The binder in this tutorial covers a stretch of gluconokinase where a β-strand lies beside a helix. Its own strand pairs with the target's, while its helices settle over the neighboring side chains.

Target sequence: MSKGKSFILMGVSSTGKTSVGTAVAQRLGIKLIDGDDLHPRANIIKMGEGHPLNDEDRAPWLERIRDAAFSLERKSEVGIIVCSALKKNTVI

Starting binder, 65 residues: SPNYELFGLSDDPEEQKKIMKELFDSIKSYLKKSFGGDVDYNVSITDKELDEFLKNGIPAFLLNQ

All structures and binding outcomes here are computed by a model, and none is measured. Each step makes replacements in the binder and is compared with the baseline, the best design so far, which carries on unless a step outranks it.

## Step 1: Asn3 and Glu49

Binder Asn3 hydrogen-bonds to target Gly4, Ser6 and Glu73, and binder Glu49 forms a salt bridge with target Arg27. What follows from N3W+E49R?

The design ranks far worse, and no reliable bound arrangement emerges. Tryptophan may crowd a polar site, and arginine may repel target Arg27.

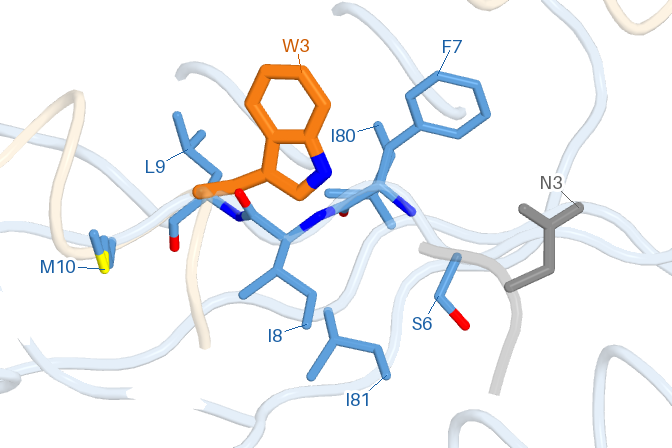
N3W overlaid on the earlier pose near target Ser6, Phe7 and Ile8, with the old side chain gray, the new one orange and target residues blue. These views use one predicted model apiece and draw its polar contacts as dashes; only those that persist from model to model count as bonds in the text.

## Step 2: Tyr30 and Glu49

Binder Tyr30 lies against target Lys3, Lys5, Phe7 and Val78, and Glu49 pairs with target Arg27. How does Y30E+E49Q fare?

It is predicted to impair binding. Glu30 reaches only target Lys5 and Phe7, and Gln49 hardly meets the arginine. Lost ring coverage or the lost salt bridge could be responsible.

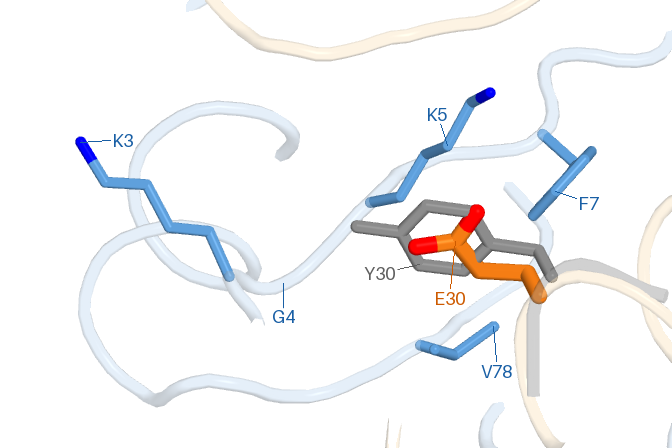
Y30E beside target Lys3, Lys5, Phe7 and Val78.

## Step 3: Gly8, Ile27 and Phe61

Binder Ile27 sits among target Phe7, Leu28, Ile30 and Ile80, while Gly8 and Phe61 only graze the target. What does G8E+I27E+F61L do?

It ranks about level. Glu27 keeps those neighbors except Ile30, Glu8 stays marginal, and Leu61 has no lasting contact. The contacts do not explain why a charge is tolerated somewhere so hydrophobic.

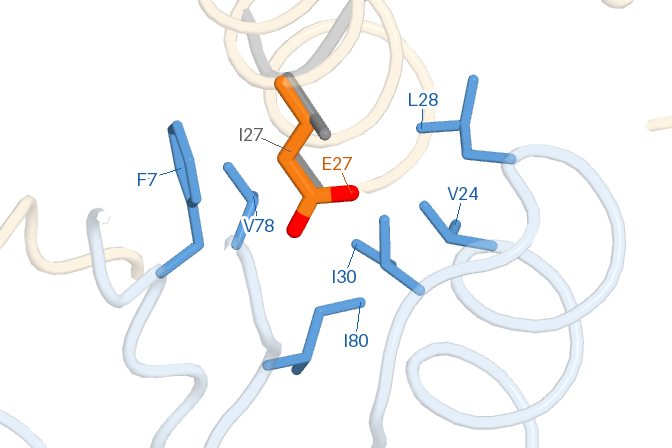
I27E among target Phe7, Leu28, Ile30 and Ile80.

## Step 4: Ser10, Ile27 and Glu49

Binder Ser10 brushes target Thr15, Ile27 occupies the hydrophobic patch, and Glu49 holds its salt bridge. Where does S10R+I27L+E49F land?

It scores below the baseline. Leu27 keeps isoleucine's partners, Arg10 finds no stable partner, and Phe49 rests on target Arg27 without complementing its charge. Binder Leu9 also leaves target Val20, so the cause may be shared.

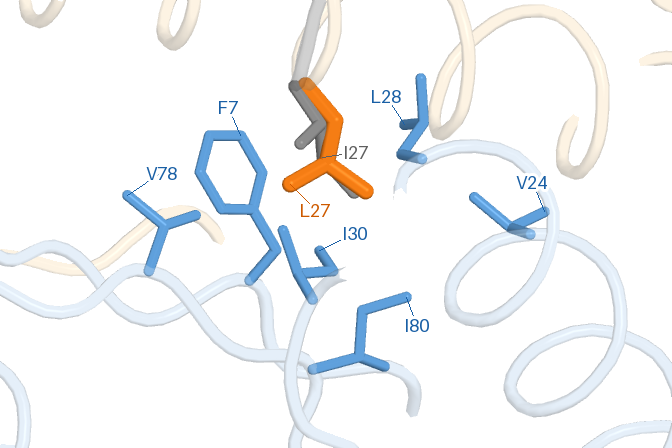
I27L among target Phe7, Leu28, Ile30 and Ile80.

## Step 5: Glu5 and Leu23

Binder Glu5 forms a salt bridge with target Lys5, and Leu23 touches target Phe7 and Val24. Does E5V+L23I change the prediction?

The ranking hardly moves. Val5 lies against target Lys5 and Phe7 and keeps the strand's backbone bonds, while Ile23 shifts to target Leu9. This salt bridge appears dispensable.

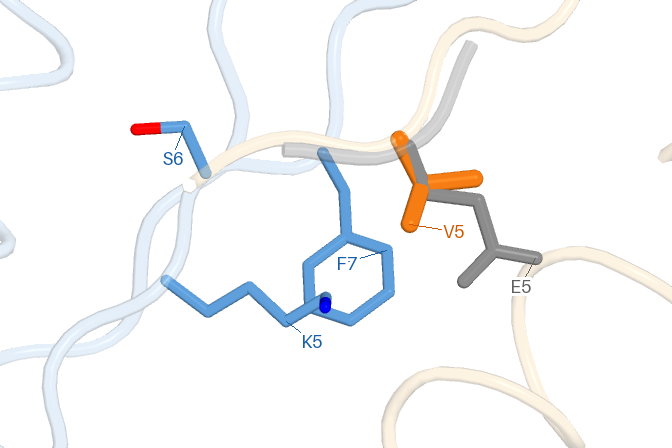
E5V next to target Lys5, Ser6 and Phe7.

## Step 6: Ser10 and Phe35

Binder Ser10 skims target Thr15, and Phe35 leans on target Lys3. What comes of S10A+F35L?

Predicted binding is essentially unchanged. Neither new side chain holds a contact, which suggests that these positions contribute little to the starting design.

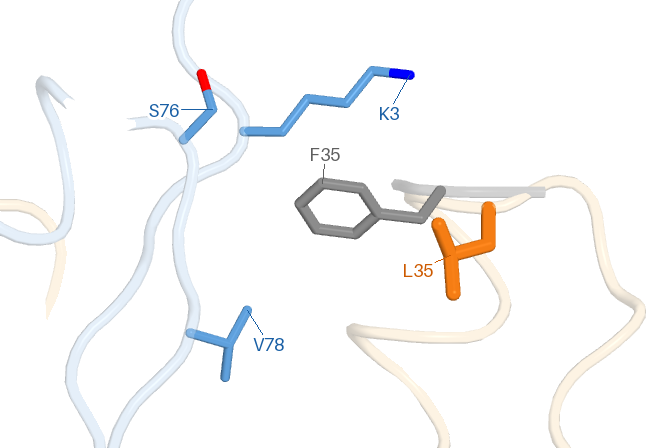
F35L near target Lys3, Ser76 and Val78.

## Step 7: Leu6 and Ile58

Binder Leu6 touches target Ile8 and Met10, and Ile58 touches target Thr22. How does L6T+I58L compare?

It is predicted to improve binding and becomes the baseline. Thr6 keeps both partners, Leu58 spreads across target Ser19, Thr22 and Ala23, and binder Phe61 gains target Ala23. Threonine suits β-strands, and leucine may fit the helix surface more closely, so either could help.

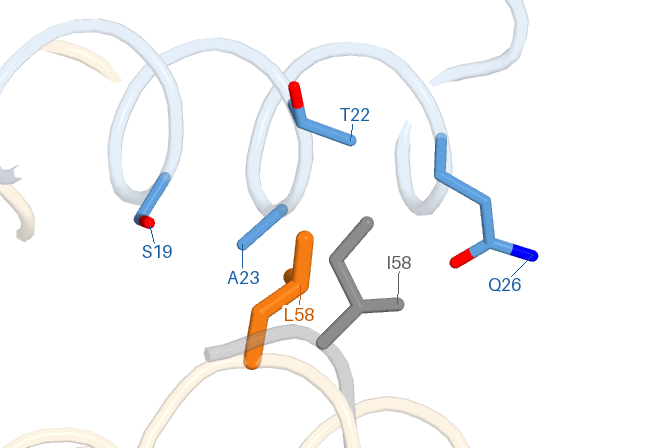
I58L against target Ser19, Thr22 and Ala23.

## Step 8: Glu5, Ser34 and Glu49

Binder Glu5 and Glu49 pair with target Lys5 and Arg27, and Ser34 contacts target Lys3. What is the effect of E5I+S34H+E49Q?

The design ranks alongside the baseline. Ile5 rests on target Lys5 and Phe7, His34 keeps the backbone bond to Lys3, and Gln49 hydrogen-bonds to Arg27. These contacts may compensate for the lost salt bridges.

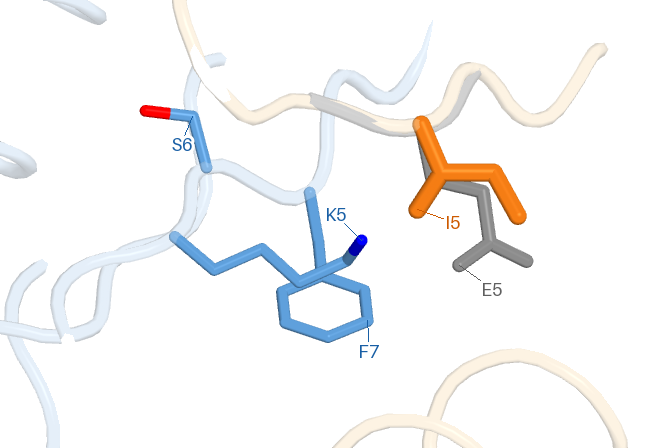
E5I beside target Lys5, Ser6 and Phe7.

## Step 9: Glu5, Gln16 and Ser34

Binder Glu5 and Ser34 still meet target Lys5 and Lys3, while Gln16 has no lasting contact in this baseline. What about E5I+Q16K+S34H?

This is a better predicted binder, and all three replacements carry forward. Ile5 and His34 sit much as in step 8. Lys16 lies against target Thr15 and bonds to its backbone, and binder Asp11 now bonds to target Ser14. The difference from step 8 could come from adding Lys16, keeping Glu49, or both.

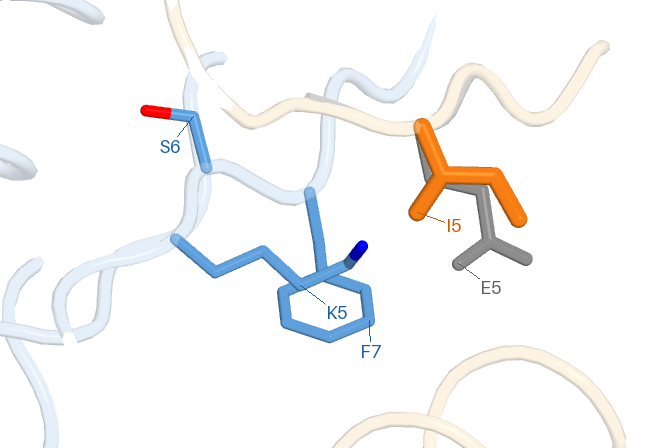
E5I with target Lys5, Ser6 and Phe7.

## Step 10: Phe53 and Leu62

Binder Phe53 covers target Ser19, Val20 and Ala23, and Leu62 touches target Gln26. How does F53I+L62F rank?

It ranks worse. Ile53 reaches only target Ala23, Phe62 moves to Ala23 and Arg27, and binder Asp11 loses contacts. The smaller side chain at 53 may leave the target helix less well covered.

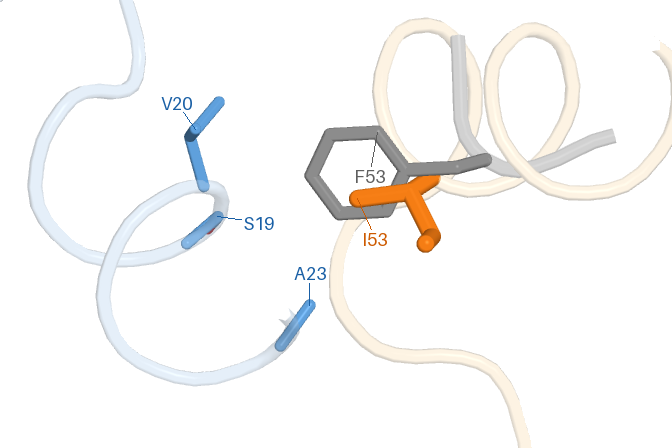
F53I facing target Ser19, Val20 and Ala23.

## Step 11: Phe24, His34 and Val43

Binder Phe24 spans target Val24, Arg27 and Leu28, His34 bonds to target Lys3, and Val43 touches target Arg27. What happens with F24W+H34T+V43D?

The design scores far below the baseline. Trp24 loses target Val24, Thr34 touches Lys3 without the backbone bond, and Asp43 lets go of Arg27 despite its opposite charge. Disturbed packing around the arginine is one plausible cause.

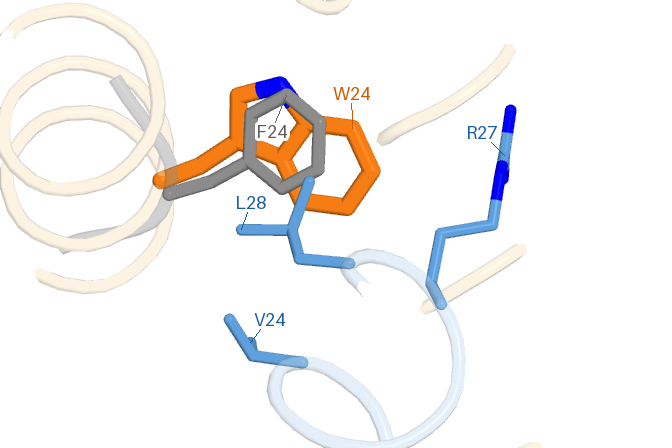
F24W by target Val24, Arg27 and Leu28.

## Step 12: Gly8, Glu49 and Leu54

Binder Gly8 grazes target Met10, Glu49 pairs with target Arg27, and Leu54 has no regular partner. Where does G8A+E49Q+L54F fall?

It roughly ties with the baseline. Ala8 stays marginal and Gln49 scarcely reaches the arginine, but Phe54 picks up target Val20. A hydrophobic gain may offset the lost charge pair.

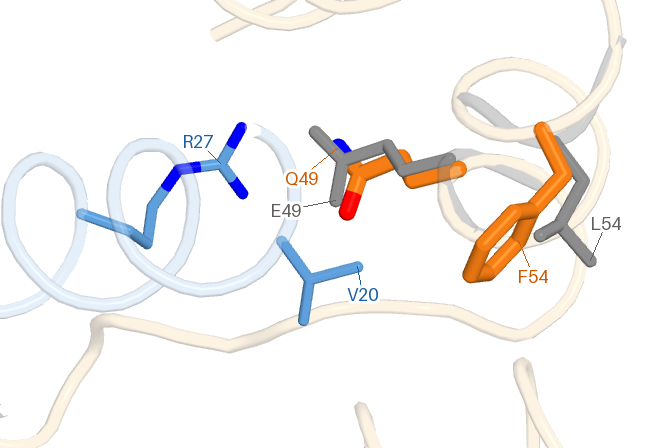
E49Q+L54F with target Val20 and Arg27.

## Step 13: Ser10, Ile27 and Phe61

Binder Ser10 brushes target Thr15, Ile27 sits in the patch around target Phe7, and Phe61 now covers target Ala23 and Arg27. How does S10A+I27L+F61N do?

It is a much poorer predicted binder. Ala10 and Leu27 preserve the earlier contacts, while Asn61 largely falls away. The missing ring is a likely cause, since it does more here than in step 3, although I27L also appears in step 4's decline.

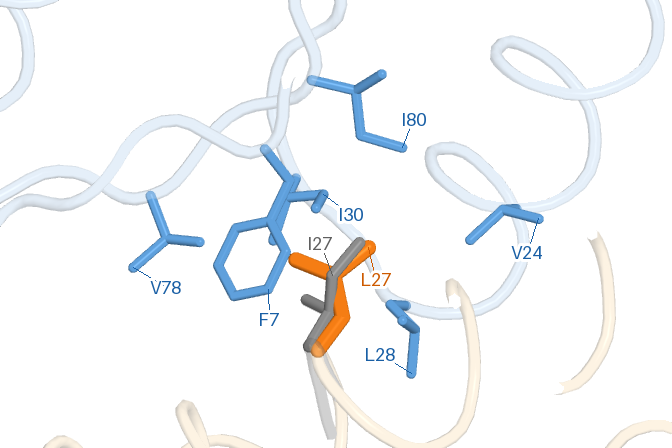
I27L amid target Phe7, Leu28, Ile30 and Ile80.

## Step 14: Tyr4 and Phe7

Binder Tyr4 rests on target Ser6, Ile8 and Ile92, and binder Phe7 meets the target's own Phe7. What does Y4H+F7L bring?

It is predicted to impair binding greatly. His4 keeps its hydrogen bond to target Ile92 but no longer packs there, and Leu7 keeps its backbone bonds but loses target Phe7. Strand pairing apparently needs side-chain support.

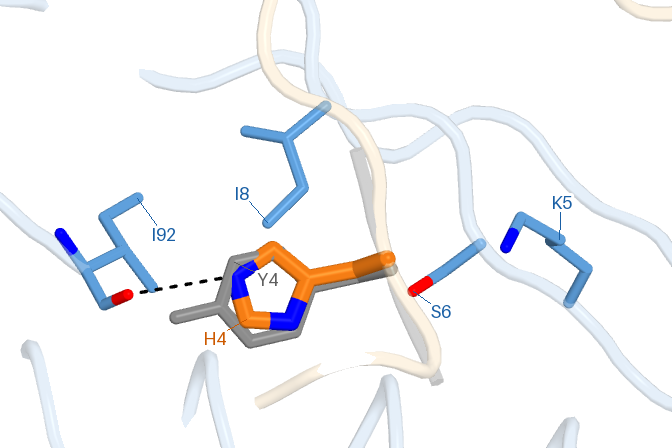
Y4H near target Ser6, Ile8 and Ile92.

## Step 15: Phe7, Leu9 and Ser44

Binder Phe7 and Leu9 pair with the target strand, and Leu9 also touches target Thr15, Lys17 and Val20. The backbone of binder Ser44 bonds to target Arg27. How does F7H+L9V+S44D turn out?

It ranks far worse. Asp44 keeps its bond, but His7 and Val9 both lose their backbone pairing, with His7 now touching target Leu9. This end of the shared sheet seems to come undone.

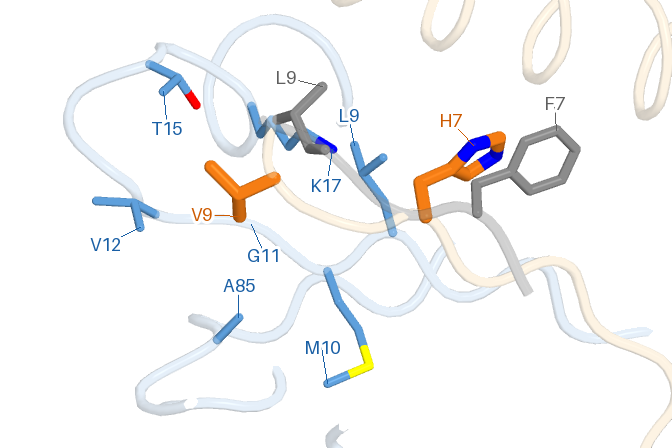
L9V+F7H near target Leu9, Met10 and Thr15, with the old binder overlaid on the new pose.

## Step 16: Pro2 and Leu9

Binder Pro2 nestles against target Arg66, Ala69 and Phe70, and Leu9 sits by target Thr15, Lys17 and Val20. What results from P2V+L9Y?

The design scores well below the baseline, a large drop. Val2 loses target Arg66. Tyr9 keeps its backbone pairing and reaches target Leu9 and Gly16, but binder Asp11 and Lys16 lose their bonds to target Thr15. The bulky ring may displace these neighbors.

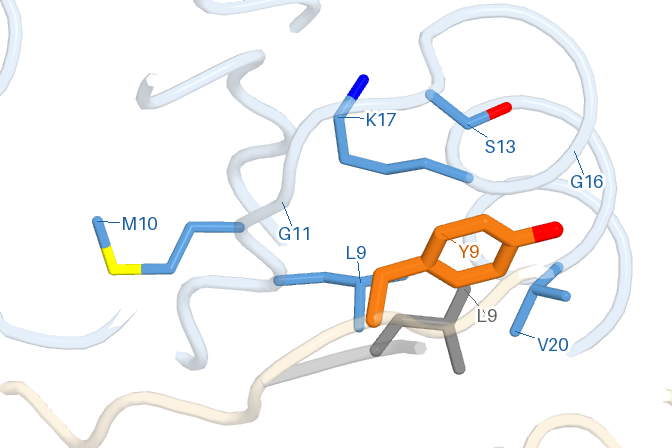
L9Y among target Leu9, Gly16, Lys17 and Val20.

## Step 17: Pro2 and Tyr30

Binder Pro2 touches target Arg66, Ala69 and Phe70, while Tyr30 covers target Lys3, Lys5, Phe7 and Val78. How does P2I+Y30E compare?

It is a far poorer predicted binder, and its pose shifts. Ile2 meets target Ile8 and Ala69, Glu30 retains only Phe7, and binder Asn3 now pairs with target Ile8. The strand seems to slip out of register, perhaps because both original residues help position it.

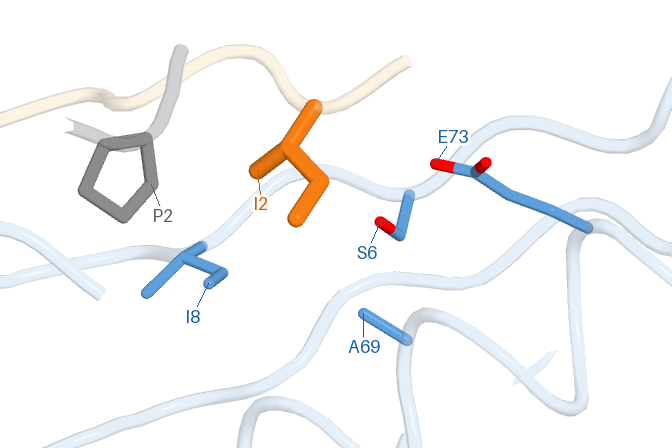
P2I near target Ser6, Ile8, Ala69 and Glu73, with the old binder overlaid on the new pose.

## Step 18: Leu9 and Tyr30

Binder Leu9 bonds through its backbone to target Met10, and Tyr30 covers the patch from target Lys3 to Val78. What does L9M+Y30K give?

It ranks much worse, and the binder changes position. Met9 touches target Gly16 and Val20 without the backbone pairing, and Lys30 keeps only Phe7. Either charge at 30 accompanies a decline, suggesting that the ring matters, though it is never replaced alone.

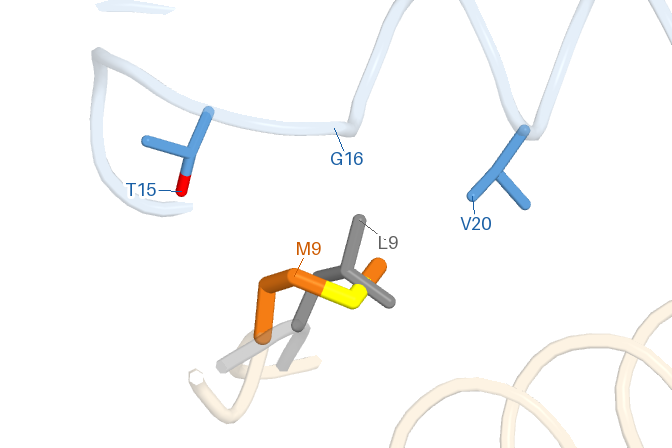
L9M by target Thr15, Gly16 and Val20, with the old binder overlaid on the new pose.

## Step 19: Asp11 and Phe35

Binder Asp11 hydrogen-bonds to target Ser14 and Thr15, and Phe35 now touches target Lys3, Ser76 and Val78. How does D11T+F35Y fare?

It scores below the baseline. Tyr35 bonds to the backbones of target Lys3 and Ser76, but Thr11 merely touches Ser14, and binder Tyr30 and His34 lose contacts with Lys3. The new bonds may not repay these losses.

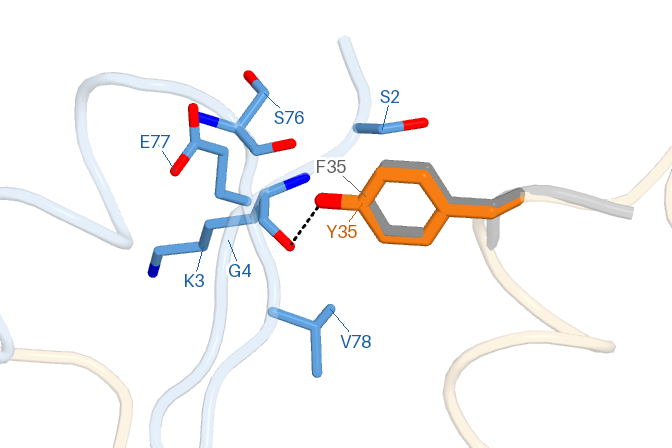
F35Y near target Ser2, Lys3, Ser76 and Val78.

## What the target asks of a binder

The best design comes from step 9 and carries E5I+L6T+Q16K+S34H+I58L. It ranks far better than the start, with a confidently predicted interface.

Final binder: SPNYITFGLSDDPEEKKKIMKELFDSIKSYLKKHFGGDVDYNVSITDKELDEFLKNGLPAFLLNQ

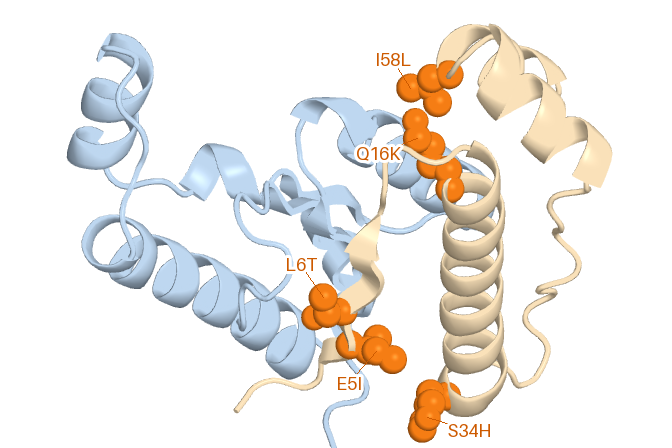
The final complex, with the target pale blue, the binder pale orange and side chains that differ from the start as orange spheres.

Because replacements always come in groups, preferences at single positions are inferences. The predictions favor a binder strand paired with target Ser6, Ile8 and Met10, supported by binder Pro2, polar Asn3, aromatic Tyr4 and Phe7, and a moderately sized Leu9. Binder positions 5 and 6 accept β-branched residues, and Asp11 and Lys16 supply hydrogen bonds at target Ser14 and Thr15.

The predictions also favor broad hydrophobic coverage, with binder Tyr30 and Ile27 around target Phe7, and Phe24, Val43, Phe53, Leu58 and Phe61 along the target helix. Glu49 suits target Arg27, though glutamine can be tolerated.

Designs rank worse when they put a charge at binder position 30 or 43, tryptophan at 3 or 24, or a small polar residue at 61, and whenever they replace Pro2, Phe7 or Leu9. On these predictions, the changes most worth avoiding are those that loosen or shift the shared strand.